Biochemist: Which surface of the target does the binder cover?

Structural biologist: A mostly helical patch on an RNA polymerase sigma-70 factor from Flavobacteriaceae, with aromatic side chains bordered by polar and charged ones. The binder is a nanobody. All structures and binding effects here are computed, not measured.

Biochemist: The target sequence is: MDTSDAHLLLLSQQDNGLAFRQLYDRHWKRLYLFSLKLLKDETEAKDVVQEVFFTLWSKRKELQIKDTKAYLFATTKYRCLESLRRKRLDTTFLDKAHAFFGENNVEKEIYFKETQNTLAKRIELLPSKTRQIFKMSRYDELTNKEIAYQLNISTKTVEYHITQSIKQLRGAVLVS

The starting nanobody, numbered sequentially along its chain, is: EVQLVESGGGLVQAGGSLRLSCVASGITGSLLNLAWYRQPPGNERDWVATIFVTLTRYADSVKGRFTVSRDNAKNTLYLQMNSLEPEDTATYYCWDEFNKIWGQGTLVTVSS

Predicted complex (target, then binder):
Amino acid sequence: MDTSDAHLLLLSQQDNGLAFRQLYDRHWKRLYLFSLKLLKDETEAKDVVQEVFFTLWSKRKELQIKDTKAYLFATTKYRCLESLRRKRLDTTFLDKAHAFFGENNVEKEIYFKETQNTLAKRIELLPSKTRQIFKMSRYDELTNKEIAYQLNISTKTVEYHITQSIKQLRGAVLVS
Amino acid sequence: EVQLVESGGGLVQAGGSLRLSCVASGITGSLLNLAWYRQPPGNERDWVATIFVTLTRYADSVKGRFTVSRDNAKNTLYLQMNSLEPEDTATYYCWDEFNKIWGQGTLVTVSS
């Protein structure tokens, strides 16, 4: 009889390390394979997954998690994207800004603005229909079915545009 | 109940190396999250390194000089300490985060 994820997490919140071990063993491989596809680096993928679980244990009594599997995937995805963003930042620019200003707060603000500007510029370079559908999916959080209905096009056409947007944006966010 | 026993401490010259061991006994099925701490004379206990499964983390003061590892077959946690400095003088403790258990400690003295 398999103990549910919710029950294992409840036991973990009661400081049951064996229950947490079972939760880790149940999910780590799938999260690792997902991370490996994004990061293309075995060591980084292992680190991301283990960091997700390390943080979950540390904050186990503070978090209110309704769907454990969804939480694990969302958190893993977030950390993968953060790792990719850090690798793509221009460290030469940060070194020059640091030398000029000498304050970490100013350096961090410049760094954040440049990252956001780069992604925003790449989104604006998408073909018009692809950009529209990407923004509806990502910013308005509409499903492909809802987008297809609103634009009077097929769901396959929506899927095509979302796939194209991901391919074009990966060069700015993900390394293949 | 898990028990942790550290060993390998001693007197070593600055620039030298030393390997500490922490042997776990008892119910060991929850030994995913282990750490080394140290307590310099007259000071509080400071975190040194953590190993969570294979994920390792180090305090800035030891990064690049110390390496934490484990041998699951022997239920043993290791701390390889290289390029030792007099500031590394402390009692070193093994910590099991899941069971909240300390070992007895092993003294490391680094002489000038």

Trial 1 combines F52I and L55N in CDR2 with F98N in CDR3. What happens?

Structural biologist: Predicted binding is much weaker, with no reliable pose. Binder F52 originally lies against target F20, Q50, F53 and F54, L55 against D47, Q50 and E51, and F98 against G17, F20 and W57. Smaller or more polar replacements probably cover this patch poorly, though no single edit can be blamed.

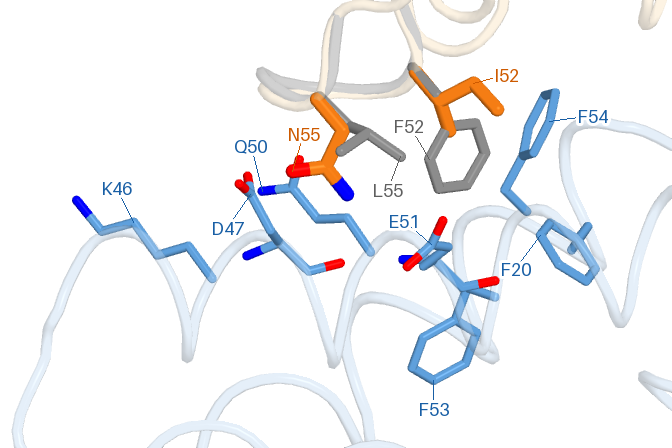
L55N and F52I on the earlier pose near target F20, Q50 and F54, with old side chains gray, new ones orange and target residues blue. The close-ups each come from a single predicted structure, whose polar contacts are dashed; the discussion ignores those that don't recur across predictions.

Biochemist: Trial 2 is V53E, in CDR2.

Structural biologist: It outperforms the start in silico and becomes the baseline. Glutamate keeps valine's packing against target Y24 and Q50, and may suit their polar groups better. Binder L32 also gains contact with target Y24, and binder R57 with target F54.

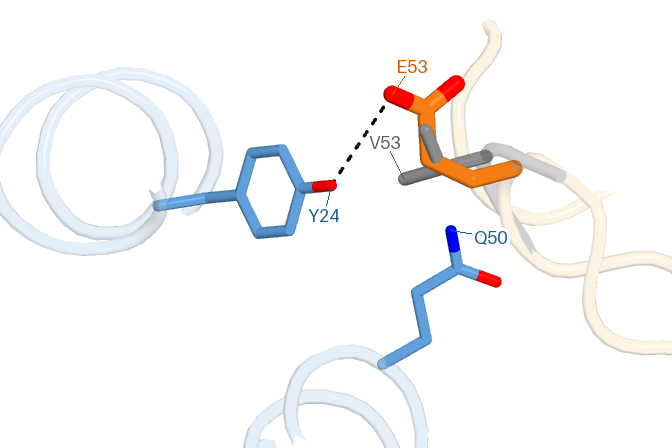
V53E beside target Y24 and Q50.

Biochemist: What about F98L in trial 3?

Structural biologist: It is predicted to impair binding severely. Phenylalanine rests on target G17, F20 and W57, while the leucine variant cannot be placed reliably. This baseline may depend on the ring's broader surface.

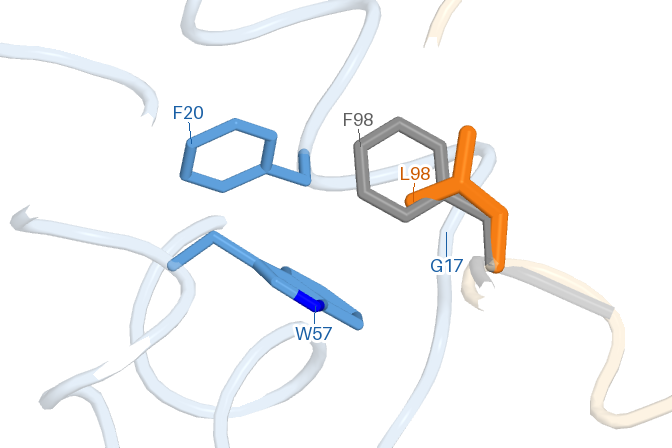
F98L on the earlier pose, with target G17, F20 and W57.

Biochemist: Trial 4 brings N33F to CDR1.

Structural biologist: It underperforms in silico and is dropped. Asparagine only grazes target F54 and W57, whereas phenylalanine packs against both, so the contacts do not explain the decline.

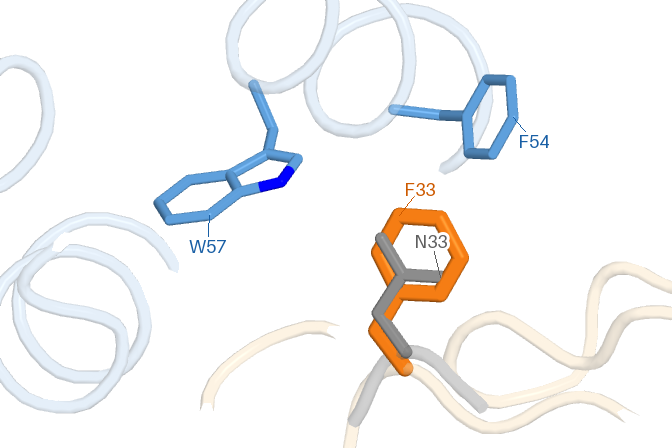
N33F next to target F54 and W57.

Biochemist: And trial 5, R57V in CDR2?

Structural biologist: That is expected to reduce affinity sharply, and the pose becomes uncertain. Binder R57 forms a salt bridge with target E51 and leans on F54. Short, neutral valine cannot supply that charge pairing.

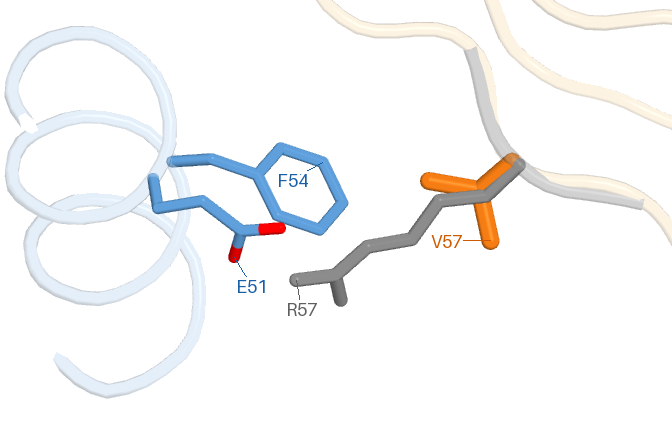
R57V on the earlier pose, near target E51 and F54.

Biochemist: Trial 6 joins S30Y and N33F in CDR1 with T54S in CDR2.

Structural biologist: The set is predicted to improve binding, and all three edits enter the baseline. Binder S30 has no stable contact, but Y30 packs against target R21 and forms a backbone hydrogen bond with it. Binder F33 covers target F54 and W57, while binder T50 loses touch with that F54. Binder S54 keeps threonine's hydrogen bonds to target Q50. Since N33F alone is computed to be unfavorable, its companions presumably matter, but their shares are unknown.

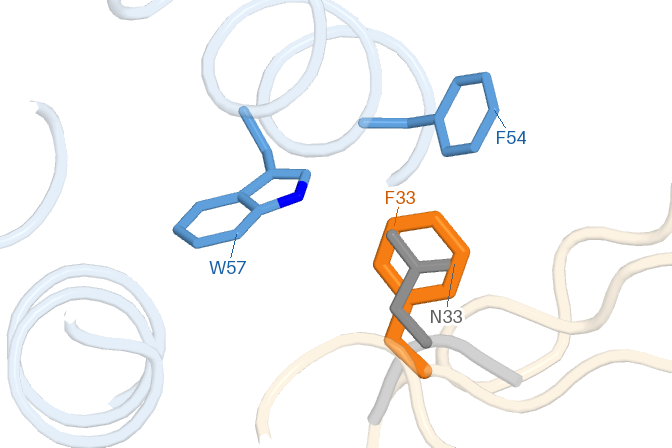
N33F with target F54 and W57.

Biochemist: How does F33R fare in trial 7?

Structural biologist: It is computed to be highly unfavorable, leaving no dependable pose. A flexible, charged chain is probably a poor substitute for the ring lying against target F54 and W57.

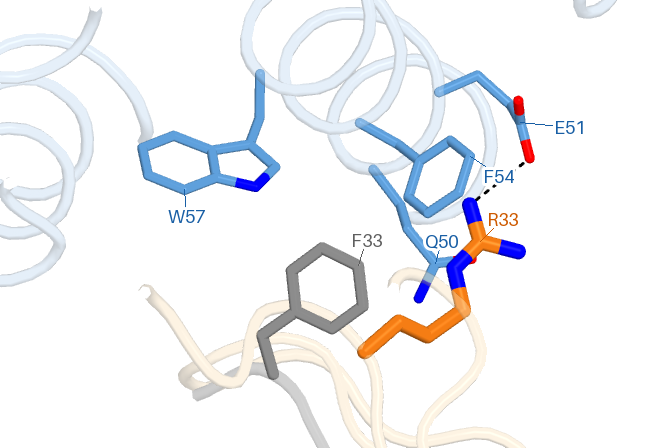
F33R amid target Q50, E51, F54 and W57.

Biochemist: Trial 8 makes Y30D, S54G and R57K together.

Structural biologist: Predicted binding is far weaker. Binder D30 keeps the backbone hydrogen bond to target R21 but loses the packing, and G54 retains only the backbone bond to target Q50. Binder K57 still pairs with target E51 and touches F54. The lost contacts are plausible causes, but the edits cannot be separated.

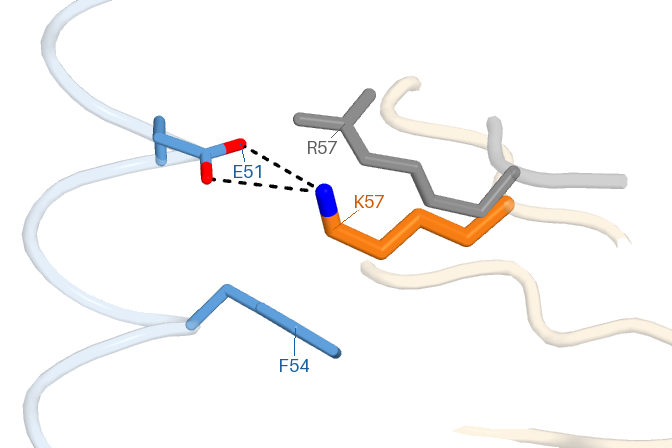
R57K near target E51 and F54.

Biochemist: Trial 9 is L55Q, in CDR2.

Structural biologist: It underperforms heavily in silico. Leucine packs against target Q50, E51 and F54 and has a backbone hydrogen bond to Q50, while glutamine yields no trustworthy pose. Even beside polar residues, a nonpolar side chain may fit best, by covering their carbon stems.

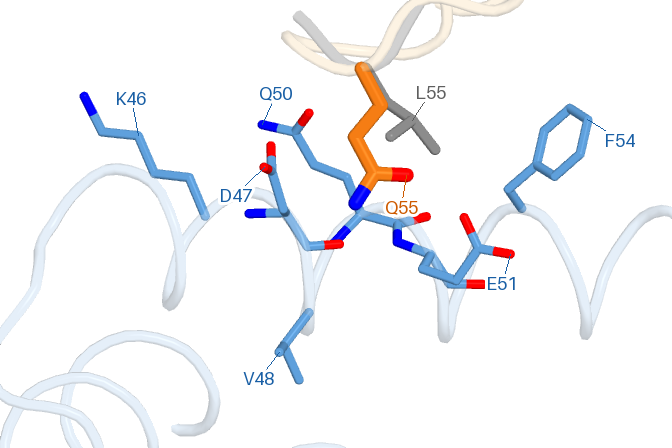
L55Q on the earlier pose, near target Q50, E51 and F54.

Biochemist: What does S54F do in trial 10?

Structural biologist: It is expected to reduce affinity greatly. The ring packs against target K46 and Q50, but serine's hydrogen bonds to Q50 vanish, as does the backbone bond from binder L55. Added bulk apparently disturbs the loop's hold on that glutamine.

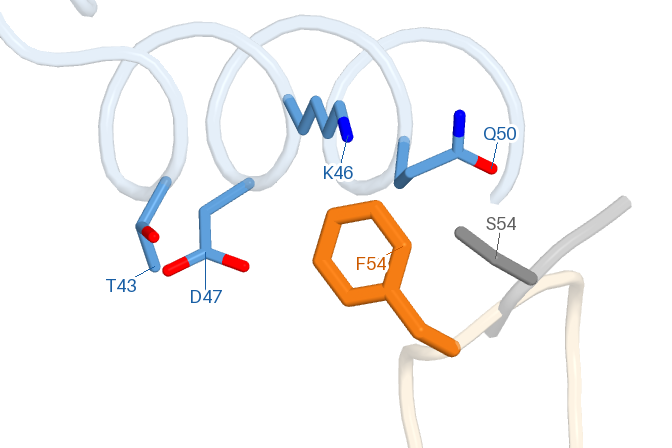
S54F near target K46 and Q50.

Biochemist: And Y30A in trial 11?

Structural biologist: That edit is computed to be strongly unfavorable. Alanine scarcely reaches target R21, losing tyrosine's packing and backbone hydrogen bond, and binder L32 loses contact with target Y24. The ring may help seat CDR1 as well as cover the arginine.

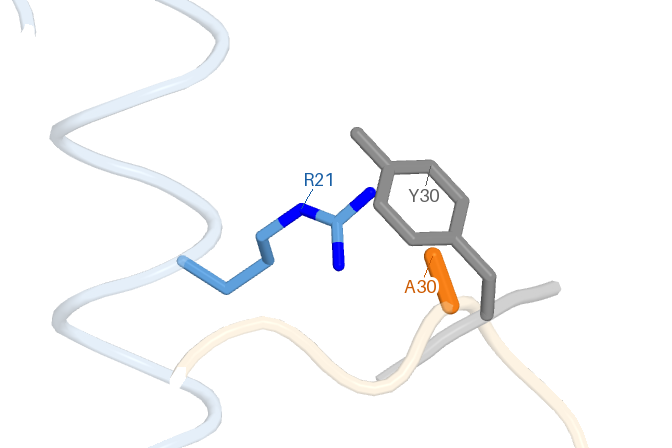
Y30A beside target R21.

Biochemist: Trial 12 is R57Q.

Structural biologist: Predicted binding is much weaker. Glutamine rests on target F54 but loses the salt bridge to E51. Together with the valine result, this suggests that the positive charge matters.

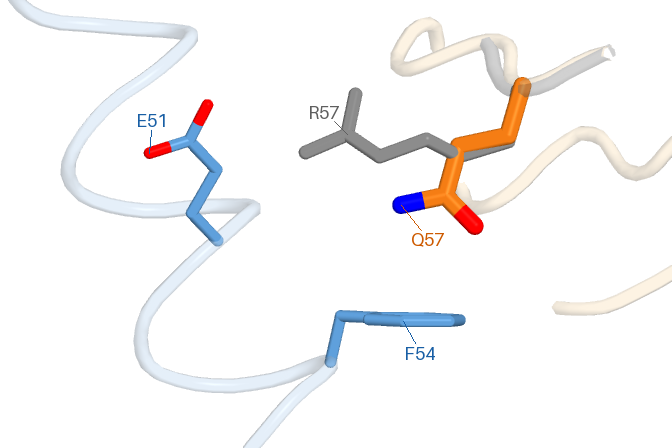
R57Q with target E51 and F54.

Biochemist: Trial 13 spans the three CDRs with L32Q, L55V and F98Y.

Structural biologist: The combination is predicted to impair binding greatly, and the pose changes. Binder position 32 leaves target R21 and Y24, and position 55 leaves Q50, E51 and F54, neither finding a stable partner. Binder Y98 moves from the W57 site to target I65, A70 and Y71, hydrogen bonding to the backbone of K66 and D67. Which edit drives the shift is unresolved.

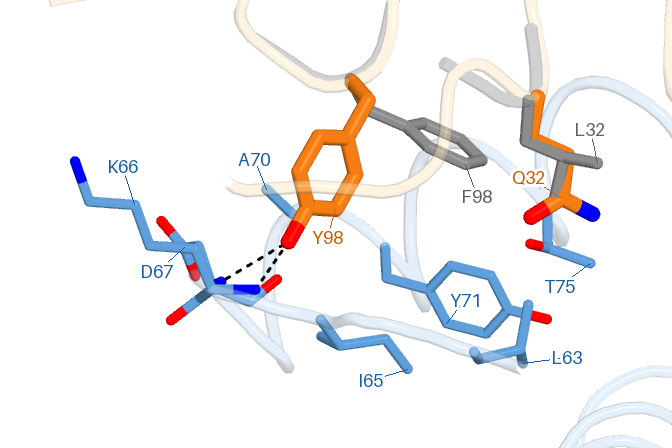
F98Y and L32Q, with the old binder laid onto the new pose, near target I65, A70 and Y71.

Biochemist: Trial 14 applies F98L to the present baseline.

Structural biologist: Here it is expected to enhance affinity, and it is carried forward. Leucine keeps phenylalanine's contacts with target G17, F20 and W57, so these do not explain the gain. Unlike in trial 3, the binder now carries Y30, F33 and S54, which may steady the interface enough for a smaller side chain to fit well.

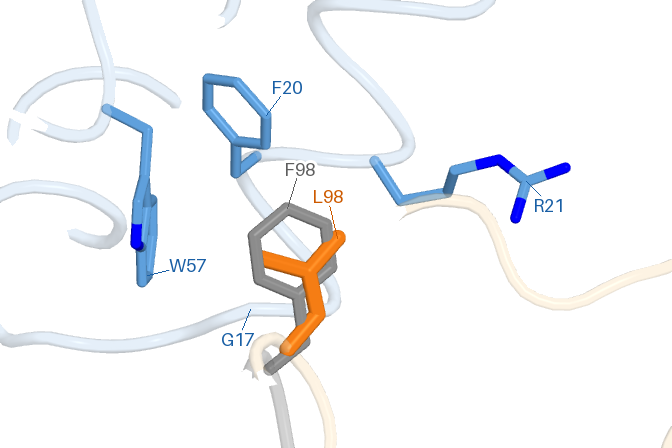
F98L among target G17, F20, R21 and W57.

Biochemist: What comes of F33Y in trial 15?

Structural biologist: It underperforms in silico by a wide margin. Both rings pack against target F54 and W57. The added hydroxyl may be awkward to accommodate, but the contacts show no cause.

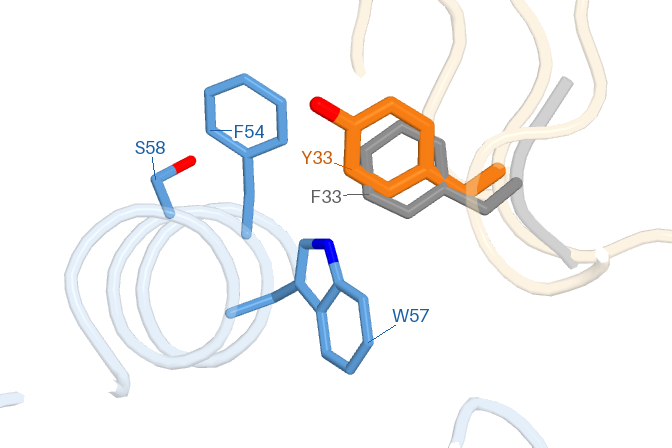
F33Y near target F54, W57 and S58.

Biochemist: Trial 16 is G29F, in CDR1.

Structural biologist: Predicted binding is weaker. Glycine has no lasting contact in this baseline, and phenylalanine merely brushes target R21. The loop may lose useful flexibility for little return.

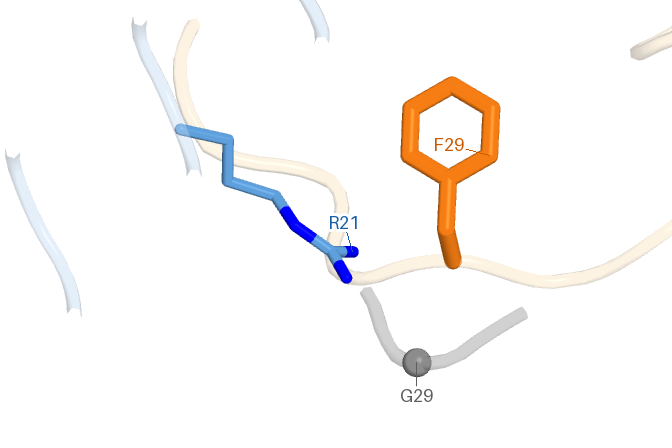
G29F near target R21, with the old binder laid onto the new pose.

Biochemist: And E53P in trial 17?

Structural biologist: It is computed to be very unfavorable, with no clear pose. Binder E53 by now hydrogen bonds to target Y24, besides packing against Y24 and Q50. Proline lacks the carboxylate and may also distort CDR2.

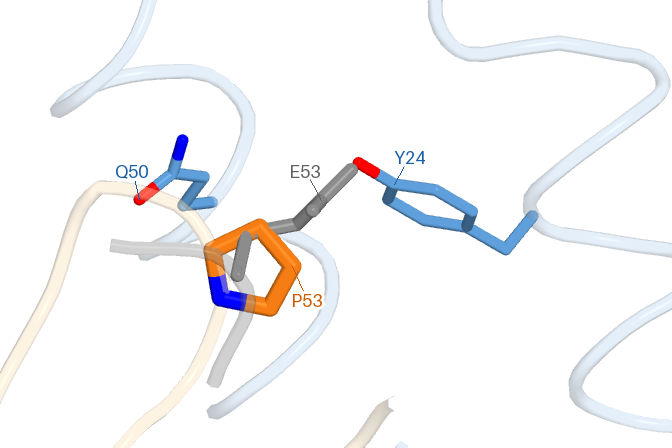
E53P on the earlier pose, beside target Y24 and Q50.

Biochemist: Which design is best overall?

Structural biologist: The one from trial 14, carrying S30Y, N33F, V53E, T54S and F98L. Its predicted binding is far stronger than the start's, and its interface is modelled with confidence. Its sequence is: EVQLVESGGGLVQAGGSLRLSCVASGITGYLLFLAWYRQPPGNERDWVATIFESLTRYADSVKGRFTVSRDNAKNTLYLQMNSLEPEDTATYYCWDELNKIWGQGTLVTVSS

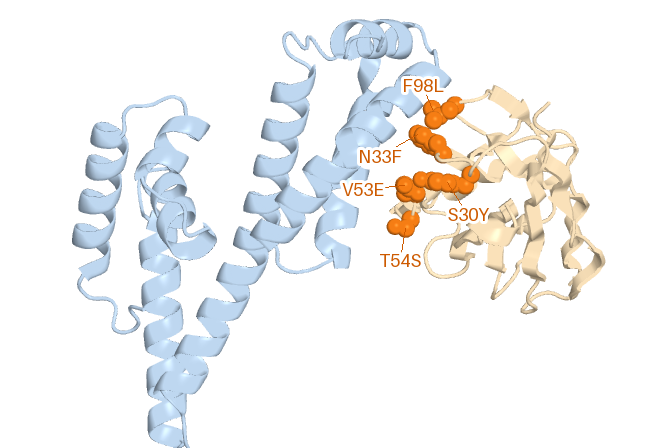
The final complex, with the target pale blue, the binder pale orange and side chains that differ from the start as orange spheres.

Biochemist: So what does this target want from a binder?

Structural biologist: The predictions favor nonpolar cover for the target's F20, F53, F54 and W57, shared among binder F33, F52, L55 and L98. The preferences at 33 and 98 depend on the rest of the design, and F52 is never edited alone. In CDR1, they favor tyrosine at 30 beside target R21, with L32 against R21 and Y24. In CDR2, they favor glutamate at 53 for target Y24, a small hydroxyl side chain at 54 for Q50, and arginine at 57 for E51. Binder E97 also bonds to target W57, while binder K100 sits near the like-charged target R60, and neither is tested.

They disfavor bulk at binder positions 29 and 54, alanine at 30, arginine or tyrosine at 33, proline at 53, glutamine at 55 and loss of charge at 57.